# Nanobody replacements at a helical site on a phage gp6-like head-tail connector protein

The site on this phage gp6-like head-tail connector protein, from Carnobacteriaceae, poses a mixed chemical problem. Its helices display many carboxylates alongside aromatic and aliphatic side chains, so a binder must accommodate both charged and nonpolar surface. All structures and outcomes here are computed rather than measured, and real binding may differ.

Target sequence: MNTNDLIAELLPKVKRHLRITWEYQDDEVKDMVEEGMAYFESIAGPCDFEQGLALTLLKDYCRYYWNGSVSFFEENYRHMLLNLQITNAKKRVER

Starting nanobody: QVQLQESGGGLVQPGGSLRLSCSASGSTFNIYGMGWYRQALGKQRELVANIKLSGRAKYIDSVKGRFTISRDNAKNMVYLQMNSLKPEDTAVYFCNARAFGSGLGYQRLDYWGQGTQVTVSS

A model of the two together, with the target as the first chain:
Amino acid sequence: MNTNDLIAELLPKVKRHLRITWEYQDDEVKDMVEEGMAYFESIAGPCDFEQGLALTLLKDYCRYYWNGSVSFFEENYRHMLLNLQITNAKKRVER
Amino acid sequence: QVQLQESGGGLVQPGGSLRLSCSASGSTFNIYGMGWYRQALGKQRELVANIKLSGRAKYIDSVKGRFTISRDNAKNMVYLQMNSLKPEDTAVYFCNARAFGSGLGYQRLDYWGQGTQVTVSS
């Protein structure tokens, strides 16, 4: 699945999480989702954003970002971010 | 550390075209977006266009339909094709890259090239 297809699949999930019911900001939400995916991959390597921990973190990151609080995200999610790093490292070793 | 190098600026008549190029080198793996800004004499630097890793691009209204931003991720290059140039497009054009810092700690970093002059005059 290419990045644009993944963003399109994630868009409704993130909008639901943020309680966004309108469409005129979809480009802004897509930008946020794409930046969020890049953020998590910069700290934890390749991620599976279709499910699991990476999806959960992405949705919560987007909520913080949308509400202007993203600078507090790492402080509040430190343990989950470490778990993401560990999980992704295990996947790389297992093939 | 990212280093950016612009090229392609010059003097052109109204209605003419220029293609700007920007190469990125160094630690480019954390770049999440690239773009072009411009600064006219006596004015603040303003966004012209940006492009995401996915290829999604955005433009300010005054350049829509005339300018096209593109990138080659394999070569770490970004381009700005400028058509139908107007005197008000005269400015120094800067390449920009945005990256996250490595490791934990939310940090967004901006890298800038030295700029390339575009002059549109009759």

Residues are numbered sequentially along each chain, not by an antibody scheme. Each mutant is made from and compared with the template, the best design so far, which is initially the starting nanobody.

## R56L and F100M

For R56L with F100M, the predicted outcome is a large loss of affinity. In the template, binder R56 in CDR2 forms salt bridges with target D31 and E34, hydrogen-bonds to the D27 backbone and lies against K30. Binder F100 in CDR3 rests on target A38 and Y39. The mutant cannot be placed reliably. Lost charge pairing and lost aromatic packing are both plausible causes.

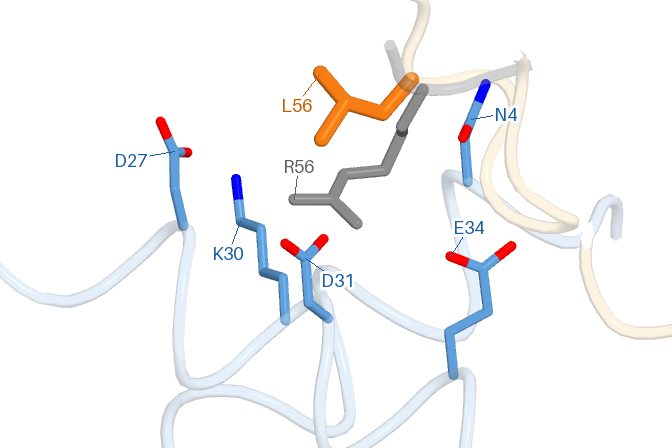
R56L near target D27, K30, D31 and E34, with the old side chain gray, the new one orange and target residues blue. In every panel, a dashed line is a polar contact in that particular model; the text counts only contacts that most of the models share.

## Y106E and R108Y

Relative to the template, Y106E with R108Y makes the modelled interaction much weaker. In CDR3, binder Y106 contacts target Y39, Y61, V70 and E74 and hydrogen-bonds to Y61, while binder R108 pairs with target E35. The new contacts are uncertain. Adding a carboxylate and removing a cation near acidic residues may cause repulsion.

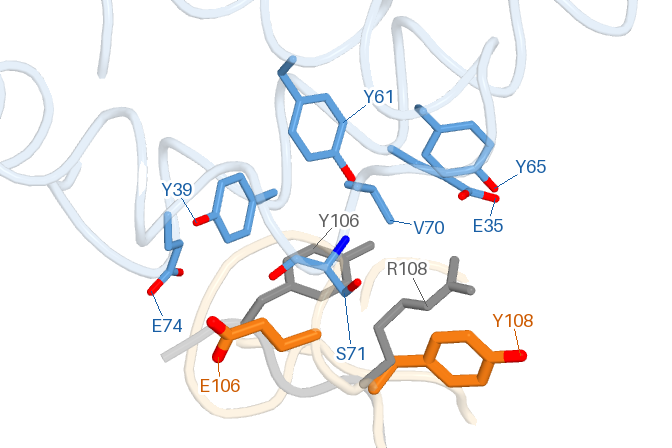
Y106E and R108Y laid onto the template's pose, near target E35, Y39, Y61, V70 and E74.

## L53H

The expected consequence of L53H is preserved binding. This CDR2 position hydrogen-bonds to target E34 through its backbone, which histidine also does. Binder G103 and L104 gain contacts with target S42 and I43, respectively, without net benefit, and the template stays.

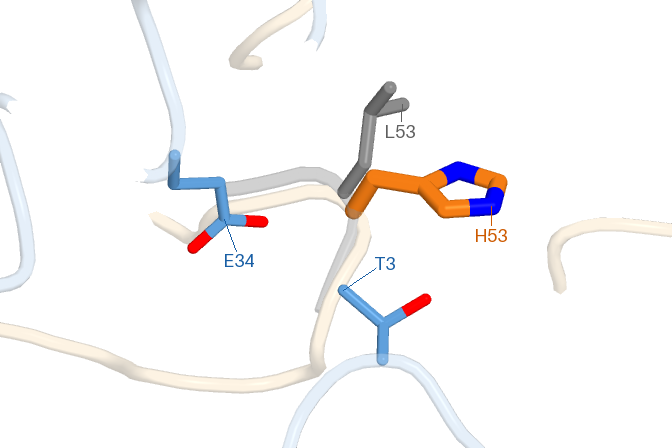
L53H beside target T3 and E34.

## Y32N

Carrying Y32N, the modelled complex appears less stable than with the template. Binder Y32 in CDR1 lies against target E35. No dependable arrangement emerges for the mutant, but the shorter asparagine probably cannot supply the ring's packing surface.

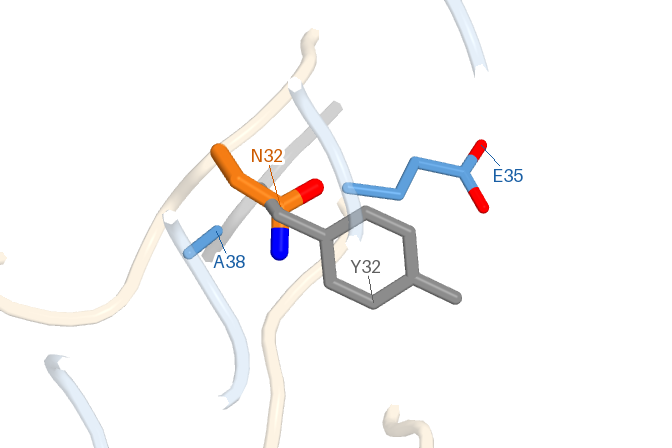
Y32N beside target E35 and A38.

## F100Y

For F100Y, the prediction is a large drop in affinity. Binder F100 sits on target A38 and Y39, whereas the tyrosine mutant has no well-defined binding mode. Only a hydroxyl is added, which suggests that this spot lacks room or a hydrogen-bond partner for it.

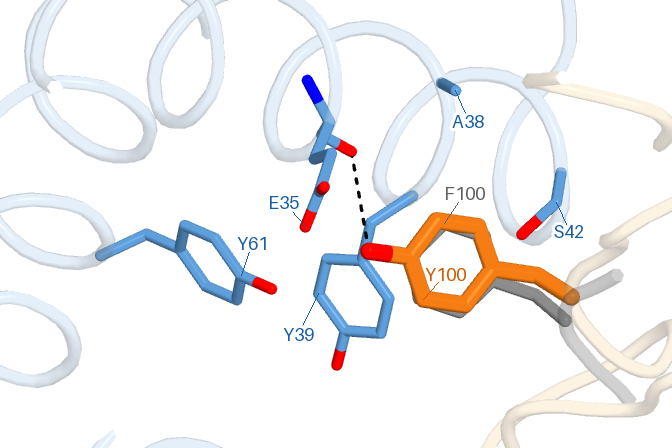
F100Y among target E35, A38, Y39, S42 and Y61.

## N30Y and Y106A

Compared with the template, N30Y with Y106A leaves the predicted interaction neither stronger nor weaker. Binder N30 in CDR1 only grazes target S42, while Y30 packs against E41 and S42. Binder A106 keeps none of the tyrosine's contacts steadily. Elsewhere, binder G103, L104 and R108 gain contacts with target S42, I43 and Y61, respectively. These gains may offset the missing ring, and neither replacement is kept.

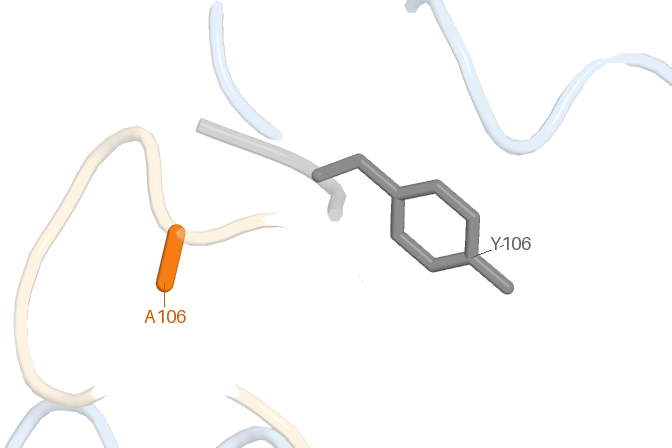
Y106A with the old binder laid onto the new pose, where no target residue is near enough to be drawn.

## Y106H

The computed consequence of Y106H is retained binding. Like tyrosine, histidine contacts target Y39, Y61 and V70 and keeps the hydrogen bonds to Y61 and E74, losing only the packing against E74. A smaller polar ring seems sufficient, but the template keeps Y106.

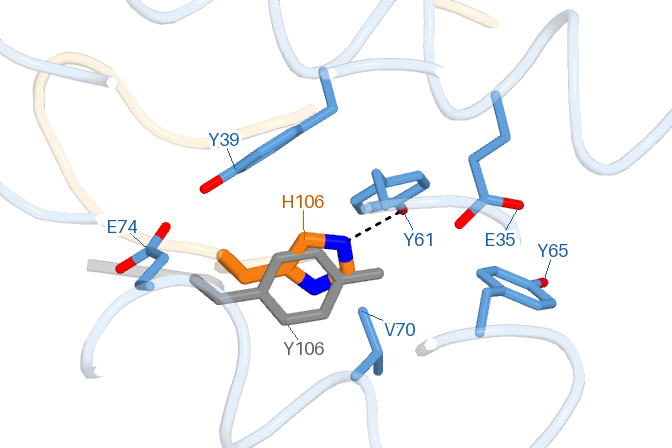
Y106H among target Y39, Y61, V70 and E74.

## G105P

With G105P, the predicted complex appears as stable as before. Proline has no backbone NH, and the hydrogen bond from this CDR3 position to target E74 gives way to a marginal contact. Binder L104 now leans on target E74, possibly compensating. Glycine stays.

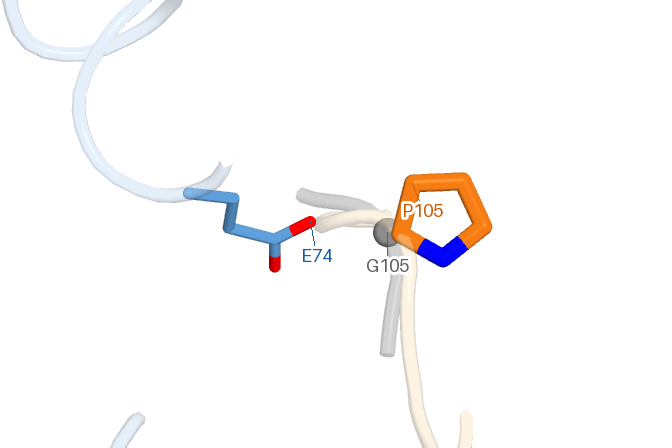
G105P beside target E74.

## S54R

For S54R, the predicted outcome is essentially unchanged affinity. Binder S54 in CDR2 touches target T3 and hydrogen-bonds to N4 and E34. Arginine still touches target T3, reaches M37 and forms a salt bridge with E41. The serine's hydrogen bonds disappear, as do those from the binder L53 and G105 backbones. The trade seems even and is not adopted.

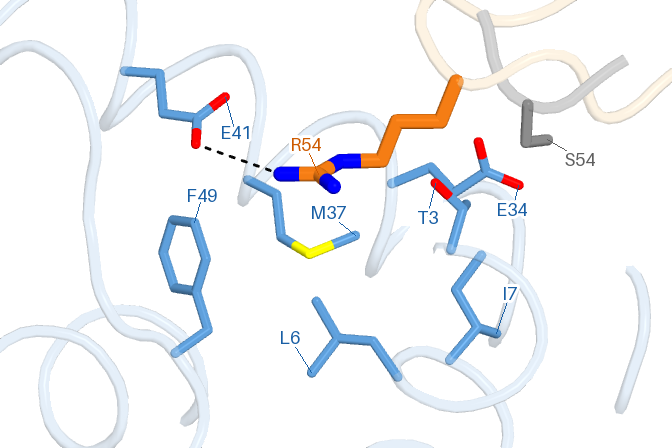
S54R among target T3, E34, M37 and E41.

## R108I

Relative to the template, R108I leaves the computed interaction about as strong. The salt bridge to target E35 is reduced to a glancing contact. That pair may contribute little, as is common when water competes for both charges. The template retains R108.

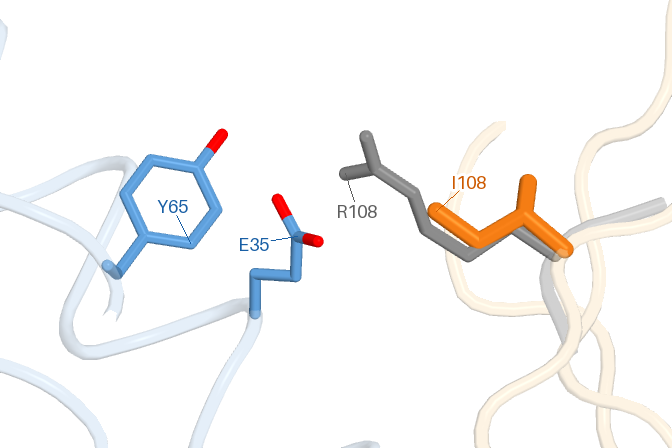
R108I near target E35 and Y65.

## L104F

The expected consequence of L104F is greatly strengthened binding. Binder L104 in CDR3 contacts target L81 and L82. Phenylalanine keeps both and extends to target I43, E74, R78 and Q85, probably filling a largely nonpolar patch more completely. Binder G103 also gains a backbone-to-backbone hydrogen bond with target S42, while binder S54 loses its bond to target N4. This mutant becomes the template.

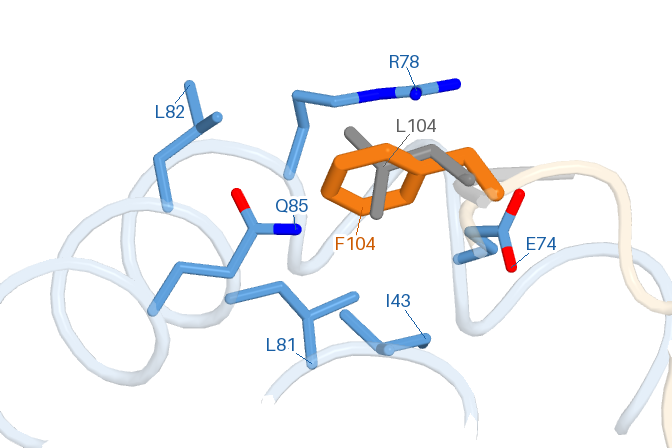
L104F among target I43, E74, R78, L81, L82 and Q85.

## G101P and S102I

Carrying G101P and S102I, the modelled complex appears more stable than with the template. Both original CDR3 residues only brush target S42. Binder P101 now makes a backbone hydrogen bond to it, while binder I102 remains peripheral. Proline may hold the loop in a suitable shape, although neither replacement is tested alone. Both are carried forward.

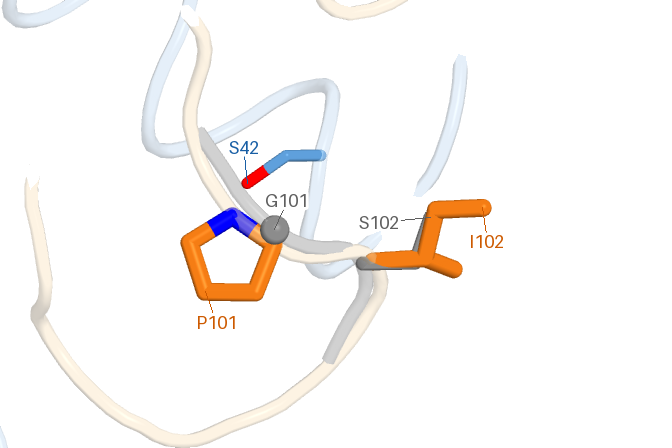
G101P and S102I beside target S42.

## S54D

For S54D, the predicted outcome is a gain of affinity. The serine's hydrogen bonds to target N4 and E34 give way to packing against E34, which brings two negative charges together. These local contacts do not explain the gain. Neighboring shifts may contribute: binder L53 now packs against target E34, and binder K52 takes over from binder K58 in the salt bridge to target D31. D54 joins the template.

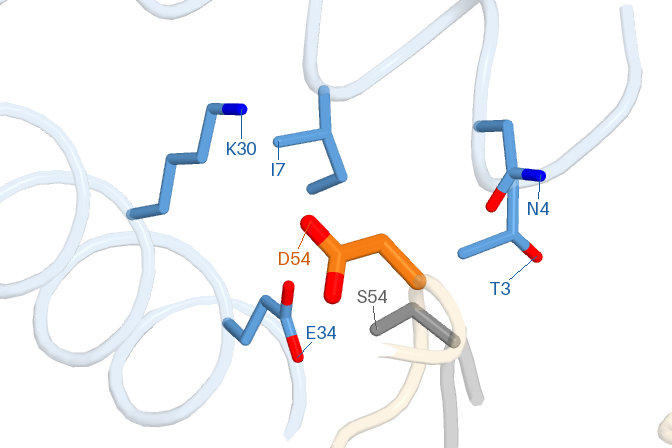
S54D among target T3, N4, I7, K30 and E34.

## Y32F

Against the template, Y32F makes the predicted interaction neither tighter nor looser. Either ring lies on target E35 and A38. Together with Y32N, this suggests that the ring matters and its hydroxyl is dispensable. Tyrosine is retained.

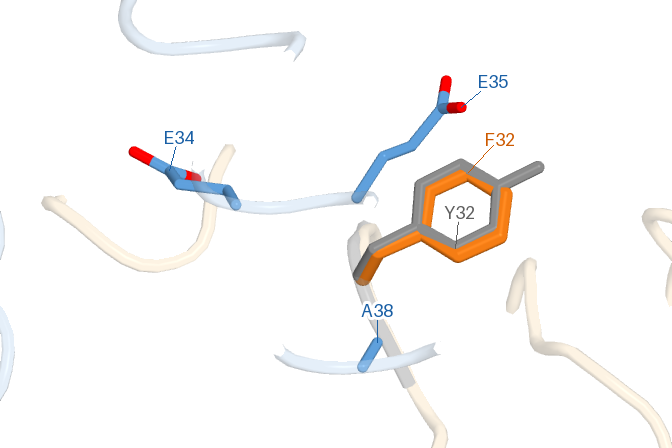
Y32F near target E34, E35 and A38.

## K52R

The modelled consequence of K52R is preserved binding. Arginine maintains this CDR2 position's salt bridge to target D31, though not the lysine's packing, and binder D54 gains a backbone hydrogen bond to target E34. Either cation seems adequate, and the template is unchanged.

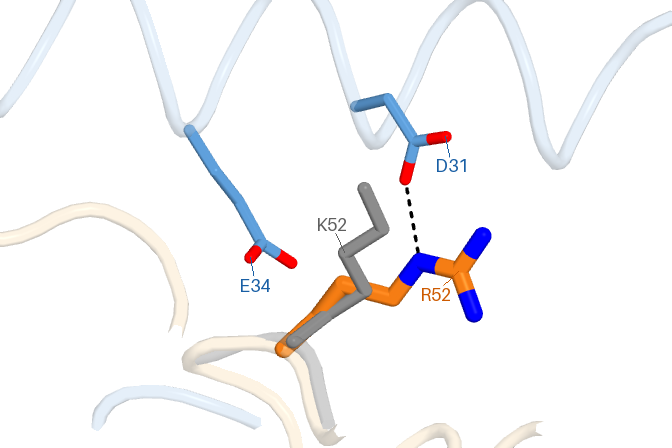
K52R beside target D31 and E34.

## L53T

With L53T, the computed complex appears far less stable than with the template. Threonine keeps leucine's backbone hydrogen bond and packing with target E34 and adds another hydrogen bond to it. However, binder K52 loses its salt bridge to target D31, and binder R108 its packing against target E35. These indirect losses may outweigh the new bond, but they do not clearly explain so large an effect.

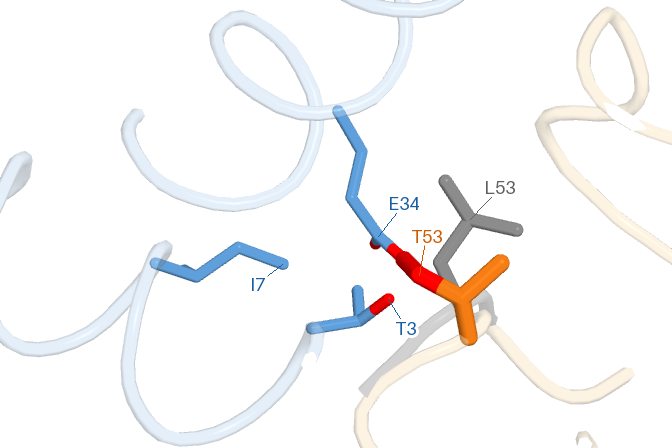
L53T near target T3, I7 and E34.

## L53Y

For L53Y, the prediction is a loss of affinity. Tyrosine retains the backbone hydrogen bond to target E34 but not the packing. Salt bridges from binder K52 to target D31 and from binder R56 to target D27 also disappear. Since histidine is tolerated on the earlier template, the cause may be the larger ring or a more sensitive CDR2 arrangement in this one.

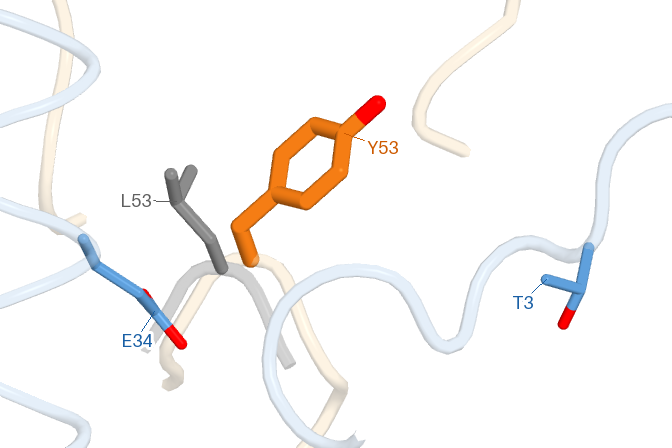
L53Y beside target T3 and E34.

## The design carrying S54D, G101P, S102I and L104F

The best design overall combines these four replacements. It is predicted to bind far better than the starting nanobody, and its interface is modelled with confidence.

Final sequence: QVQLQESGGGLVQPGGSLRLSCSASGSTFNIYGMGWYRQALGKQRELVANIKLDGRAKYIDSVKGRFTISRDNAKNMVYLQMNSLKPEDTAVYFCNARAFPIGFGYQRLDYWGQGTQVTVSS

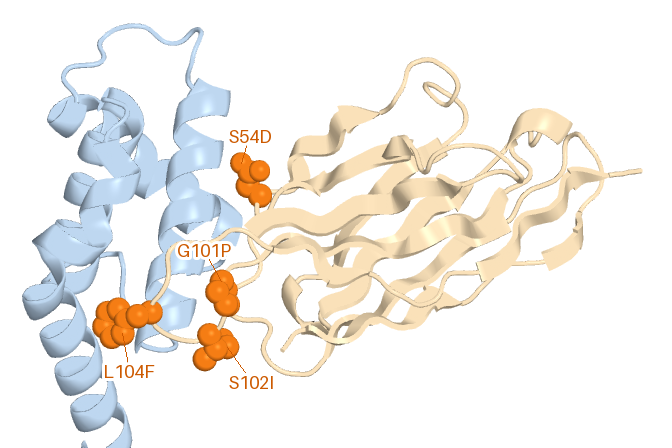
The whole final complex, with the target pale blue, the binder pale orange and side chains that differ from the start as orange spheres.

On the target's nonpolar surface, the predictions favor phenylalanine at binder positions 100 and 104, the first against target A38 and Y39 and the second against target I43, L81 and L82. They also favor binder P101 with I102, where the loop backbone bonds to target S42, and an aromatic ring at binder position 32.

Facing target D27, D31 and E34, the favored CDR2 has lysine or arginine at 52, leucine at 53, aspartate at 54 and arginine at 56, although R56 is never tested alone. Binder positions 105, 106 and 108 tolerate some variation on the starting template. The predictions argue against tyrosine at 100, asparagine at 32, threonine or tyrosine at 53, and the pairs R56L with F100M and Y106E with R108Y, each of which removes a cation facing the target's acidic residues.